# Nanobody variants against AseR

The target is the bacterial HTH-type transcriptional repressor AseR.

Target sequence: MGDTEKLARIFKALSVETRVRMIELLKRRPFCVNALARALEITPAAVSQHLRVLRGADIVKADKQGYYVHYQVKEETLADWNRTAKSLLEMNE

Starting nanobody, numbered sequentially along the chain: QLQLVESGGGLVQAGGSMRLSCAASRNIKGYVMGWHRQAPGKQRELVAKILGSVTVYADSVKGRFTISRDNTKNTVYLQMNSLKVEDTAVYYCAADDLSTGEIYWGQGTQVTVSS

Co-folded model of the target and the binder:
């Protein structure tokens, strides 16, 4: 995948404020759907739909911990997104 | 166990500003901190909540109220600007422990907005 195509996919995944807020929460610790819904004041169904998009973008992963599935940010993907975005947004000297 | 004490309420003219404070008896870092309010004859409603950098506001206060926190002082603030008569209520500080589902409440502070 080329850098410009990859960057467009990154911004598409982050184009909704709710998903940006979910990423900010998931950077702090893992959450299950119900905890995210409660923290964000949206429905569990809405959370699940947003998580589906973020999983498709490979920025979050699911891990079953006892009775609940917990979601967390994938640190490698986050670091890769940071590098890709910096490349676009930096002004050369 | 977690104790919350609100302060800063009182009487203010419509269009004015007021800042509420909520002091917690211990570290609030892991809690969803928030403000709720209850007007006479109405149910308690969410005003604002904060966890880390993420904030949520009720539509009725968006753009006028700002929630913030100072973890070093274990304190949460609600800055209320452009106050309206319908903002008159008892304001409660809340701490939501998402891991247990328990919510701790303060005693409440009265805010009265006169026209």
């Amino acid at each position: 995948m080329g850098d410009t195509e990859k960057l467009a996919r990154i911004f598409k995944a982050l184009s909704v404020e709710t998903r940006v807020r979910m990423i900010e929460l998931l950077k702090r610790r893992p959450f299950c759907v119900n905890a995210l819904a409660r923290a964000l004041e949206i429905t569990p169904a809405a959370v699940s739909q947003h998580l589906r998009v973020l999983r498709g973008a490979d920025i979050v992963k699911a891990d079953k911990q006892g009775y609940y599935v917990h979601y967390q940010v994938k640190e490698e993907t986050l670091a890769d997104w940071n590098r890709t975005a910096k490349s676009l947004l930096e002004m050369n000297e | 166990q977690l104790q919350l004490v609100e302060s800063g309420g009182g009487l203010v003219q419509a269009g004015g500003s007021m800042r509420l404070s909520c002091a917690a008896s211990r570290n609030i870092k892991g809690y969803v901190m928030g403000w709720h309010r209850q007007a006479p004859g109405k149910q308690r409603e969410l005003v604002a909540k904060i966890l880390g950098s993420v904030t949520v506001y009720a539509d009725s206060v968006k753009g006028r109220f700002t929630i913030s926190r100072d973890n070093t002082k274990n304190t949460v603030y609600l800055q209320m600007n452009s106050l309206k008569v319908e903002d008159t209520a008892v304001y409660y500080c809340a701490a939501d422990d998402l891991s247990t589902g328990e919510i701790y409440w303060g005693q409440g502070t009265q805010v009265t907005v006169s026209s």

All structures and outcomes here come from computational prediction, and none is measured.

## Design 1: T55A

For T55A, the model expects binding to fall. In the starting nanobody, T55 in CDR2 makes a backbone hydrogen bond with target R21, while the alanine variant has no reliable placement. Alanine could make the same bond, so this contact does not explain the loss.

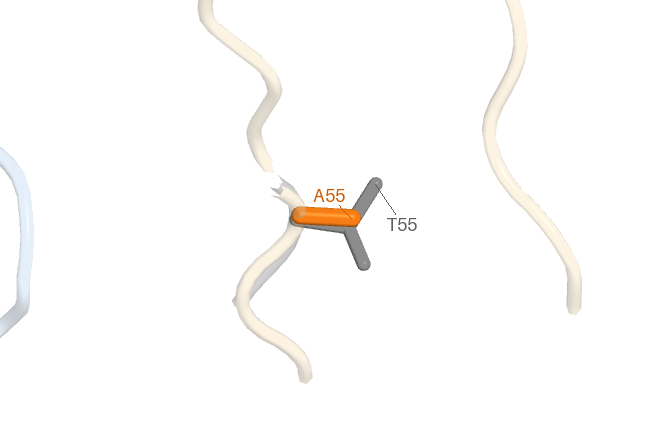
T55A, with the old side chain gray and the new one orange; target residues, blue in close-ups, are too distant to appear here. In every panel, a dashed line is a polar contact in that particular model; some don't hold up in repeat predictions, and the text doesn't count them.

## Design 2: V32I

The predicted affinity of the V32I variant, set against the starting nanobody, comes out ahead. V32 in CDR1 has no consistent partner, whereas I32 rests against target R38 and A39, probably thanks to its extra carbon. Binder K49 and L98 lose their packing against target E41 and R38, respectively, but the swap carries forward.

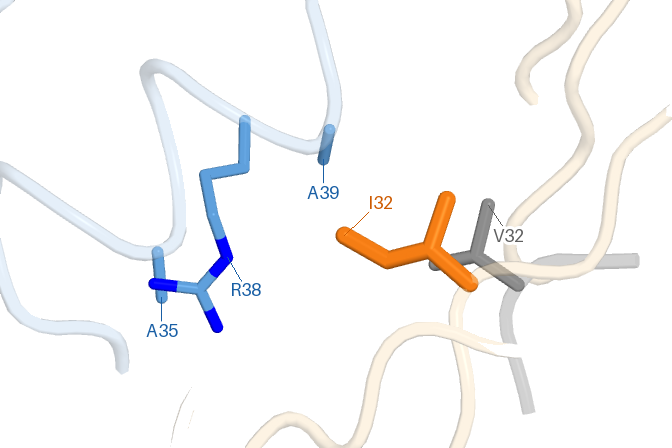
V32I beside target A35, R38 and A39.

## Design 3: L98E

Per the model, binding after L98E moves sharply downward from the best design so far. L98 in CDR3 lies against target F31, and with glutamate the binding mode becomes uncertain. A carboxylate is likely a poor substitute for a hydrophobic group beside this aromatic ring. L98 stays.

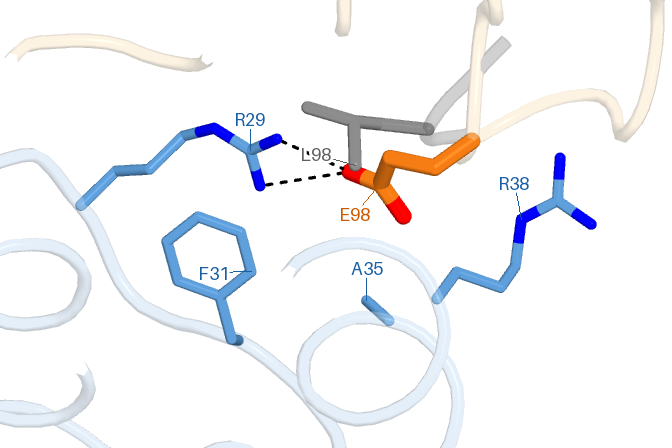
L98E with target R29, F31, A35 and R38.

## Design 4: V56I and D96H

The prediction places V56I with D96H far below the best design so far. V56 in CDR2 sits against target L40 and E41, while D96 in CDR3 packs against target R38 and forms a salt bridge with it. The variant yields no dependable complex. Added bulk at 56 or lost charge at 96 could be responsible, and neither swap is kept.

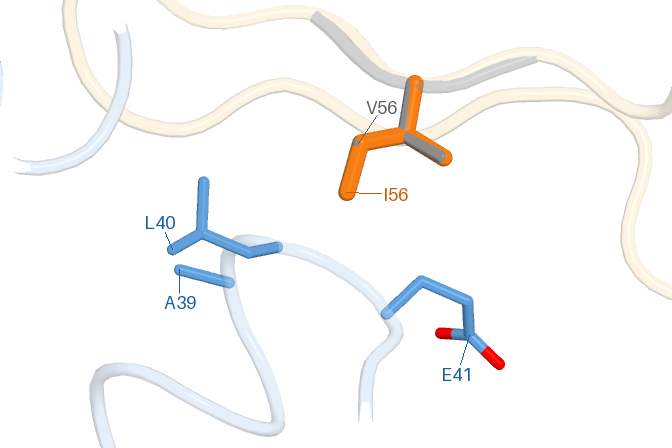
V56I laid onto the earlier design's pose, with target A39, L40 and E41.

## Design 5: V56Q

With V56Q, binding is expected to fall steeply. Valine offers a compact nonpolar surface to target L40 and E41, and the model cannot settle on a position for the glutamine variant. The longer, polar side chain may fit this spot poorly, so V56 remains.

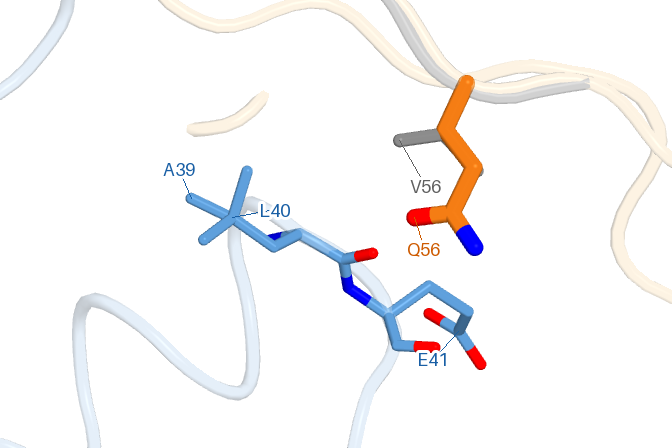
V56Q overlaid on the earlier design's pose, near target A39, L40 and E41.

## Design 6: I32V and V54I

The variant with I32V and V54I comes out far behind the best design so far in predicted affinity. It gives up the isoleucine that meets target R38 and A39, and enlarges CDR2's V54, which touches target R21 and L25. No clear binding mode emerges. Undoing the earlier gain plausibly contributes, but the contacts do not explain so large a drop. Both swaps are discarded.

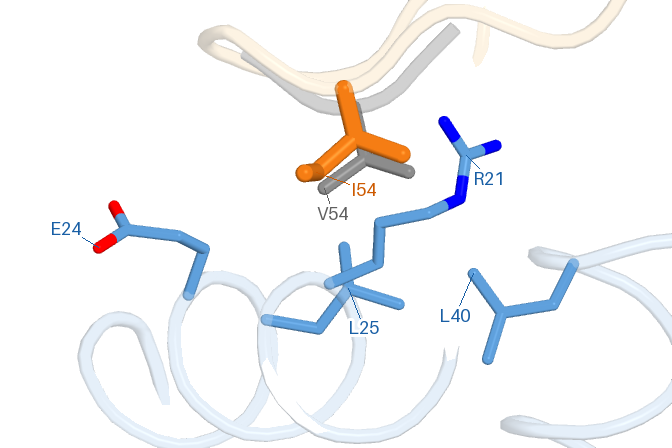
V54I among target R21, E24, L25 and L40.

## Design 7: D96H and G101D

After D96H and G101D, modelled binding moves a long way down. Binder D96 pairs with target R38, which G101 in CDR3 only grazes, and the variant cannot be placed with confidence. If the lost salt bridge is the cause, an aspartate at 101 does not make up for it. Neither swap carries forward.

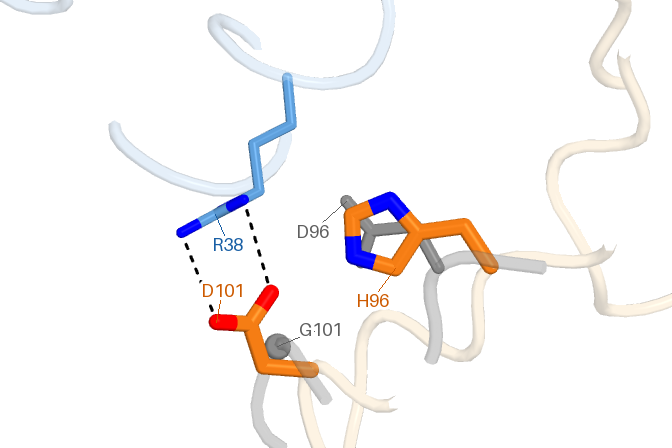
D96H and G101D around target R38.

## Design 8: D96Q

The model ranks D96Q far below the best design so far. Glutamine can still form hydrogen bonds, but it lacks the charge for a salt bridge with target R38, and the predicted complex becomes unreliable. This single swap suggests that aspartate's charge, its shorter length or both matter here. D96 stays.

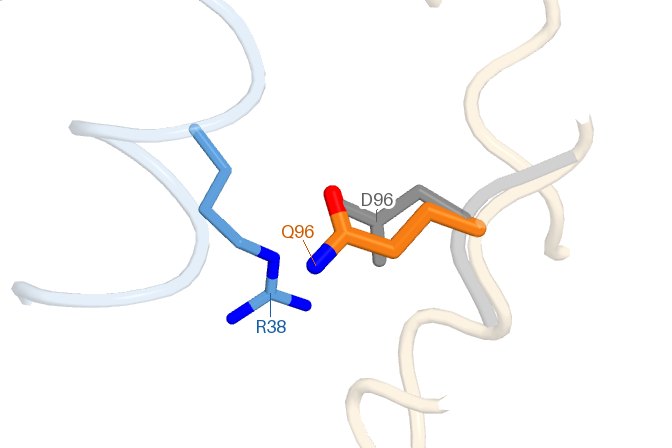
D96Q laid onto the earlier design's pose, beside target R38.

## Design 9: D96N and G101N

For D96N with G101N, the model expects a large fall in binding. One asparagine neutralizes the partner of target R38, and the other adds a side chain where glycine just brushes that arginine. The nanobody has no well-defined placement, and the two effects cannot be separated here. Both swaps are dropped.

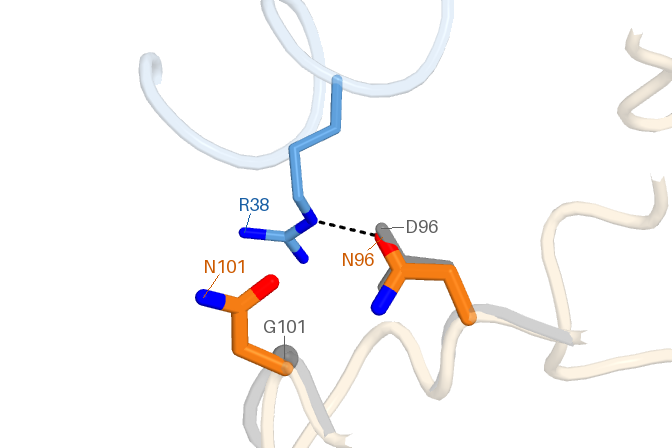
D96N and G101N with target R38.

## Design 10: V56M

The computed affinity of the V56M variant trails the best design so far by a wide margin. Methionine is hydrophobic, yet valine's fit against target L40 and E41 gives way to an uncertain pose. Since glutamine also fares badly, size and shape seem to count beyond hydrophobicity alone. V56 is retained.

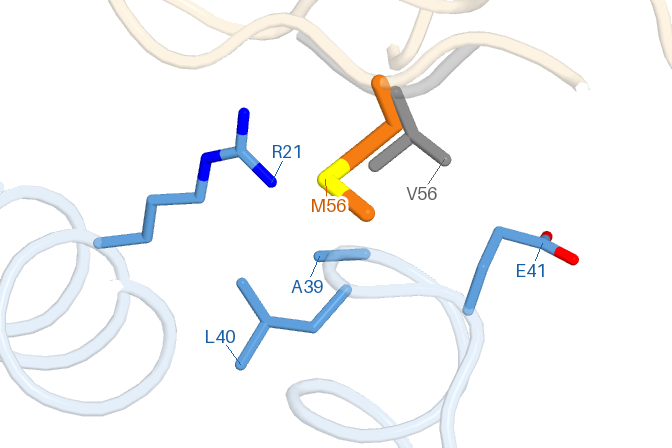
V56M with target R21, A39, L40 and E41.

## Design 11: G52D

Per the model, binding after G52D moves sharply upward from the best design so far. G52 in CDR2 makes no lasting contact, whereas D52 lies against target R28 and forms a salt bridge with target R29. Binder L98 also gains contact with R29. An acid likely suits these neighboring arginines by complementing their positive charge. The swap carries forward.

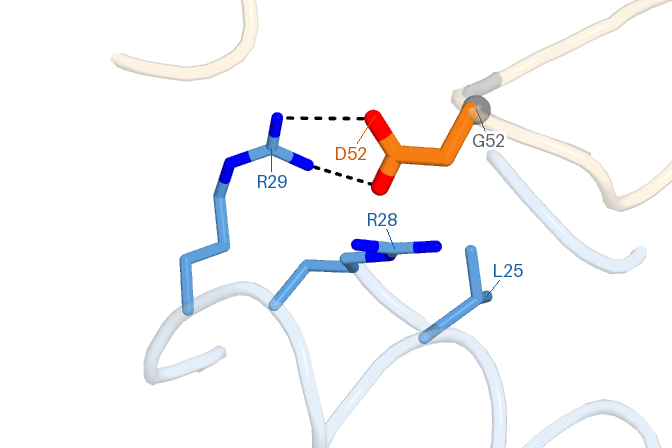
G52D beside target L25, R28 and R29.

## Design 12: L98V

The prediction puts L98V about level with the best design so far. The shorter valine loses leucine's contact with target R29, but keeps the packing against target F31 and the backbone hydrogen bond to target R38. A smaller hydrophobic group appears sufficient beside the ring. With no clear gain, L98 stays.

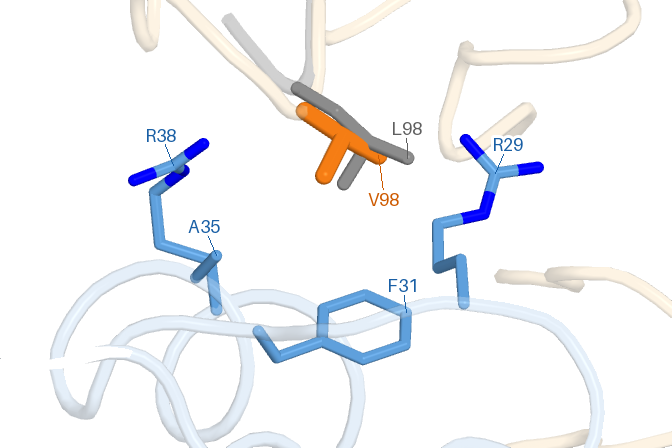
L98V with target R29, F31, A35 and R38.

## Design 13: K29I

For K29I, the model expects binding to hold roughly steady. Binder K29 in CDR1 has no stable contact in the best design so far, and isoleucine only skims target R29. Neither side chain seems to contribute much, and the swap is not kept.

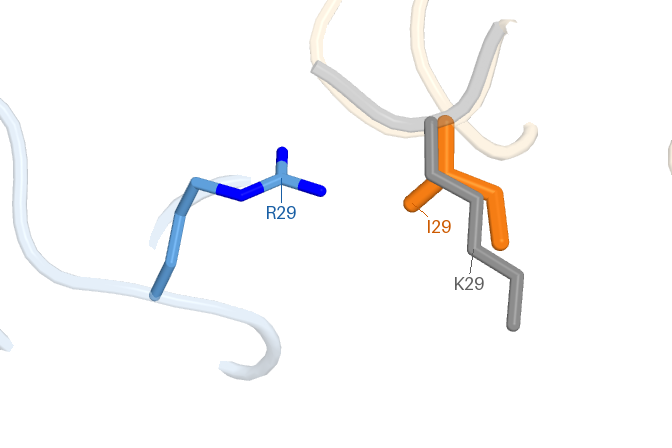
Binder K29I near target R29.

## Design 14: K49E

In predicted affinity, the K49E variant comes out far behind the best design so far. K49 in CDR2 donates a hydrogen bond to the backbone of target R38 and forms a salt bridge with target E41. Glutamate can do neither and probably repels E41, which may be why no convincing complex forms in the model. K49 remains.

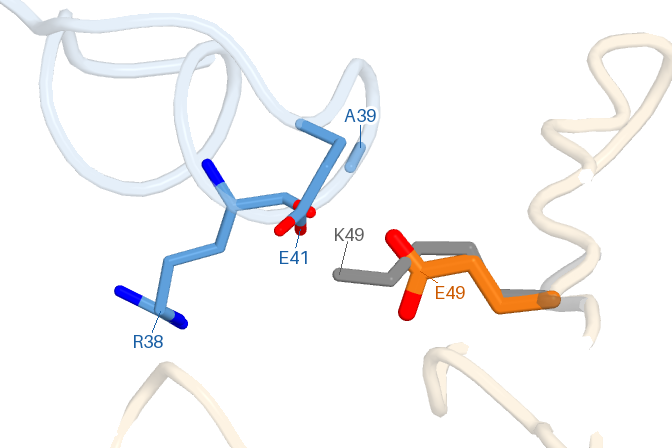
K49E overlaid on the earlier design's pose, with target R38, A39 and E41.

## Design 15: D96N

With D96N alone, modelled binding drops steeply. Asparagine is nearly the same shape as aspartate but cannot form the salt bridge to target R38, and the nanobody's placement becomes doubtful. This points to charge as the key property at position 96. The swap is discarded.

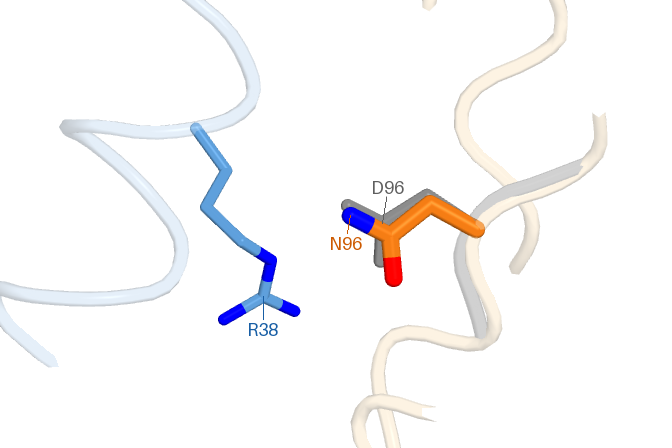
D96N laid onto the earlier design's pose, next to target R38.

## Design 16: G30D

The model places G30D above the best design so far. G30 in CDR1 has no regular partner, while D30 forms a salt bridge with target R29, already paired with binder D52. Arginine's broad charged group can engage two carboxylates, which may account for the gain. The swap carries forward.

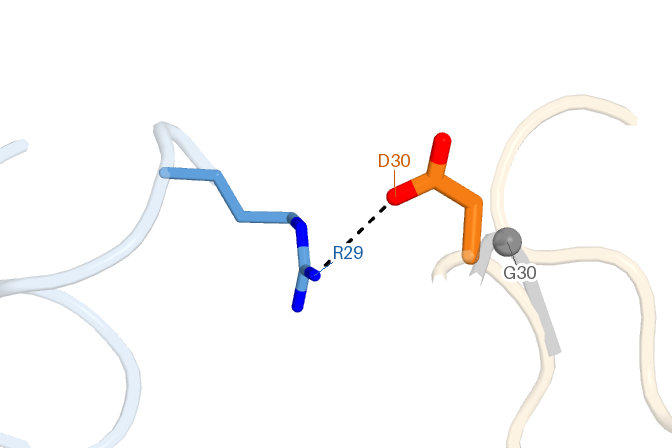
G30D beside target R29.

## Design 17: V54I and L98V

For V54I with L98V, the model expects binding to rise over the best design so far. I54 keeps valine's contacts with target R21 and L25 and also reaches E24, while binder D52 gains packing against L25. V98 loses contact with target R29 but still meets F31 and keeps the backbone hydrogen bond to R38.

L98V alone is about neutral in design 12, which hints that the wider reach of I54 helps, though no design isolates it. V54I also appears in design 6, which fares badly, so its value may depend on the surrounding residues. Both swaps are kept.

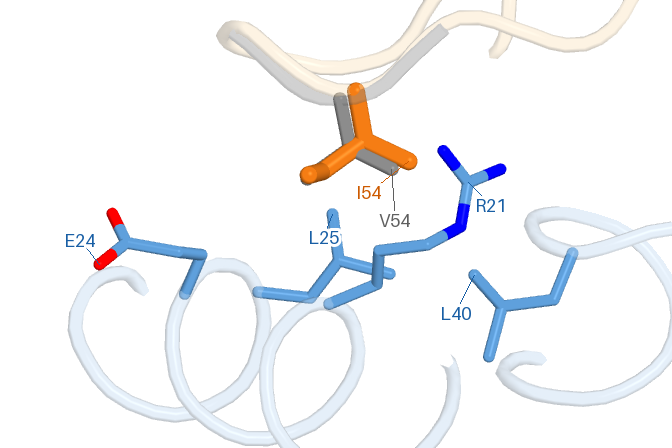
V54I with target R21, E24, L25 and L40.

## Overall best design

Design 17 is the best of the series, with a confidently modelled interface and predicted binding far above the start. It carries G30D, V32I, G52D, V54I and L98V.

Final sequence: QLQLVESGGGLVQAGGSMRLSCAASRNIKDYIMGWHRQAPGKQRELVAKILDSITVYADSVKGRFTISRDNTKNTVYLQMNSLKVEDTAVYYCAADDVSTGEIYWGQGTQVTVSS

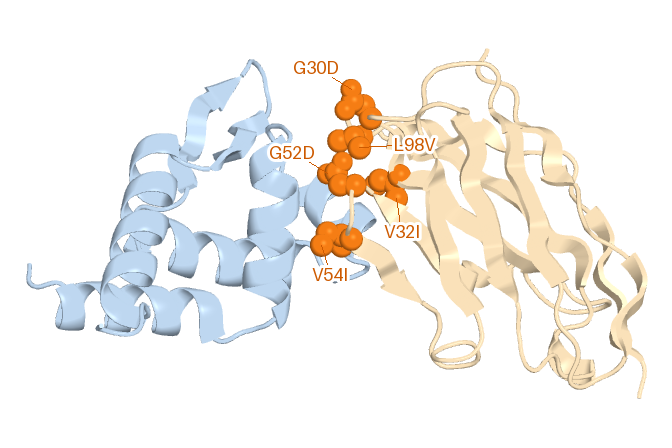
The final complex, with the target pale blue, the nanobody pale orange and side chains that differ from the start as orange spheres.

## What AseR wants from a binder

The predictions favor charges that complement this arginine-rich surface. Binder D96 pairs with target R38, binder D52 and D30 share target R29, and binder K49 supplies a positive partner for target E41.

Around these pairs, they favor aliphatic side chains of suitable size: isoleucine at 32 against target R38 and A39, valine at 56 against target L40 and E41, and leucine or valine at 98 against target F31. Isoleucine at 54 fits along target R21, E24 and L25 in the final combination. Threonine is preferred to alanine at 55, for reasons the contacts leave open.

The predictions argue against neutralizing D96 or putting a long side chain at 56. They also disfavor glutamate at 49 or 98, so added acids are best placed where they can reach a target arginine without displacing a useful contact.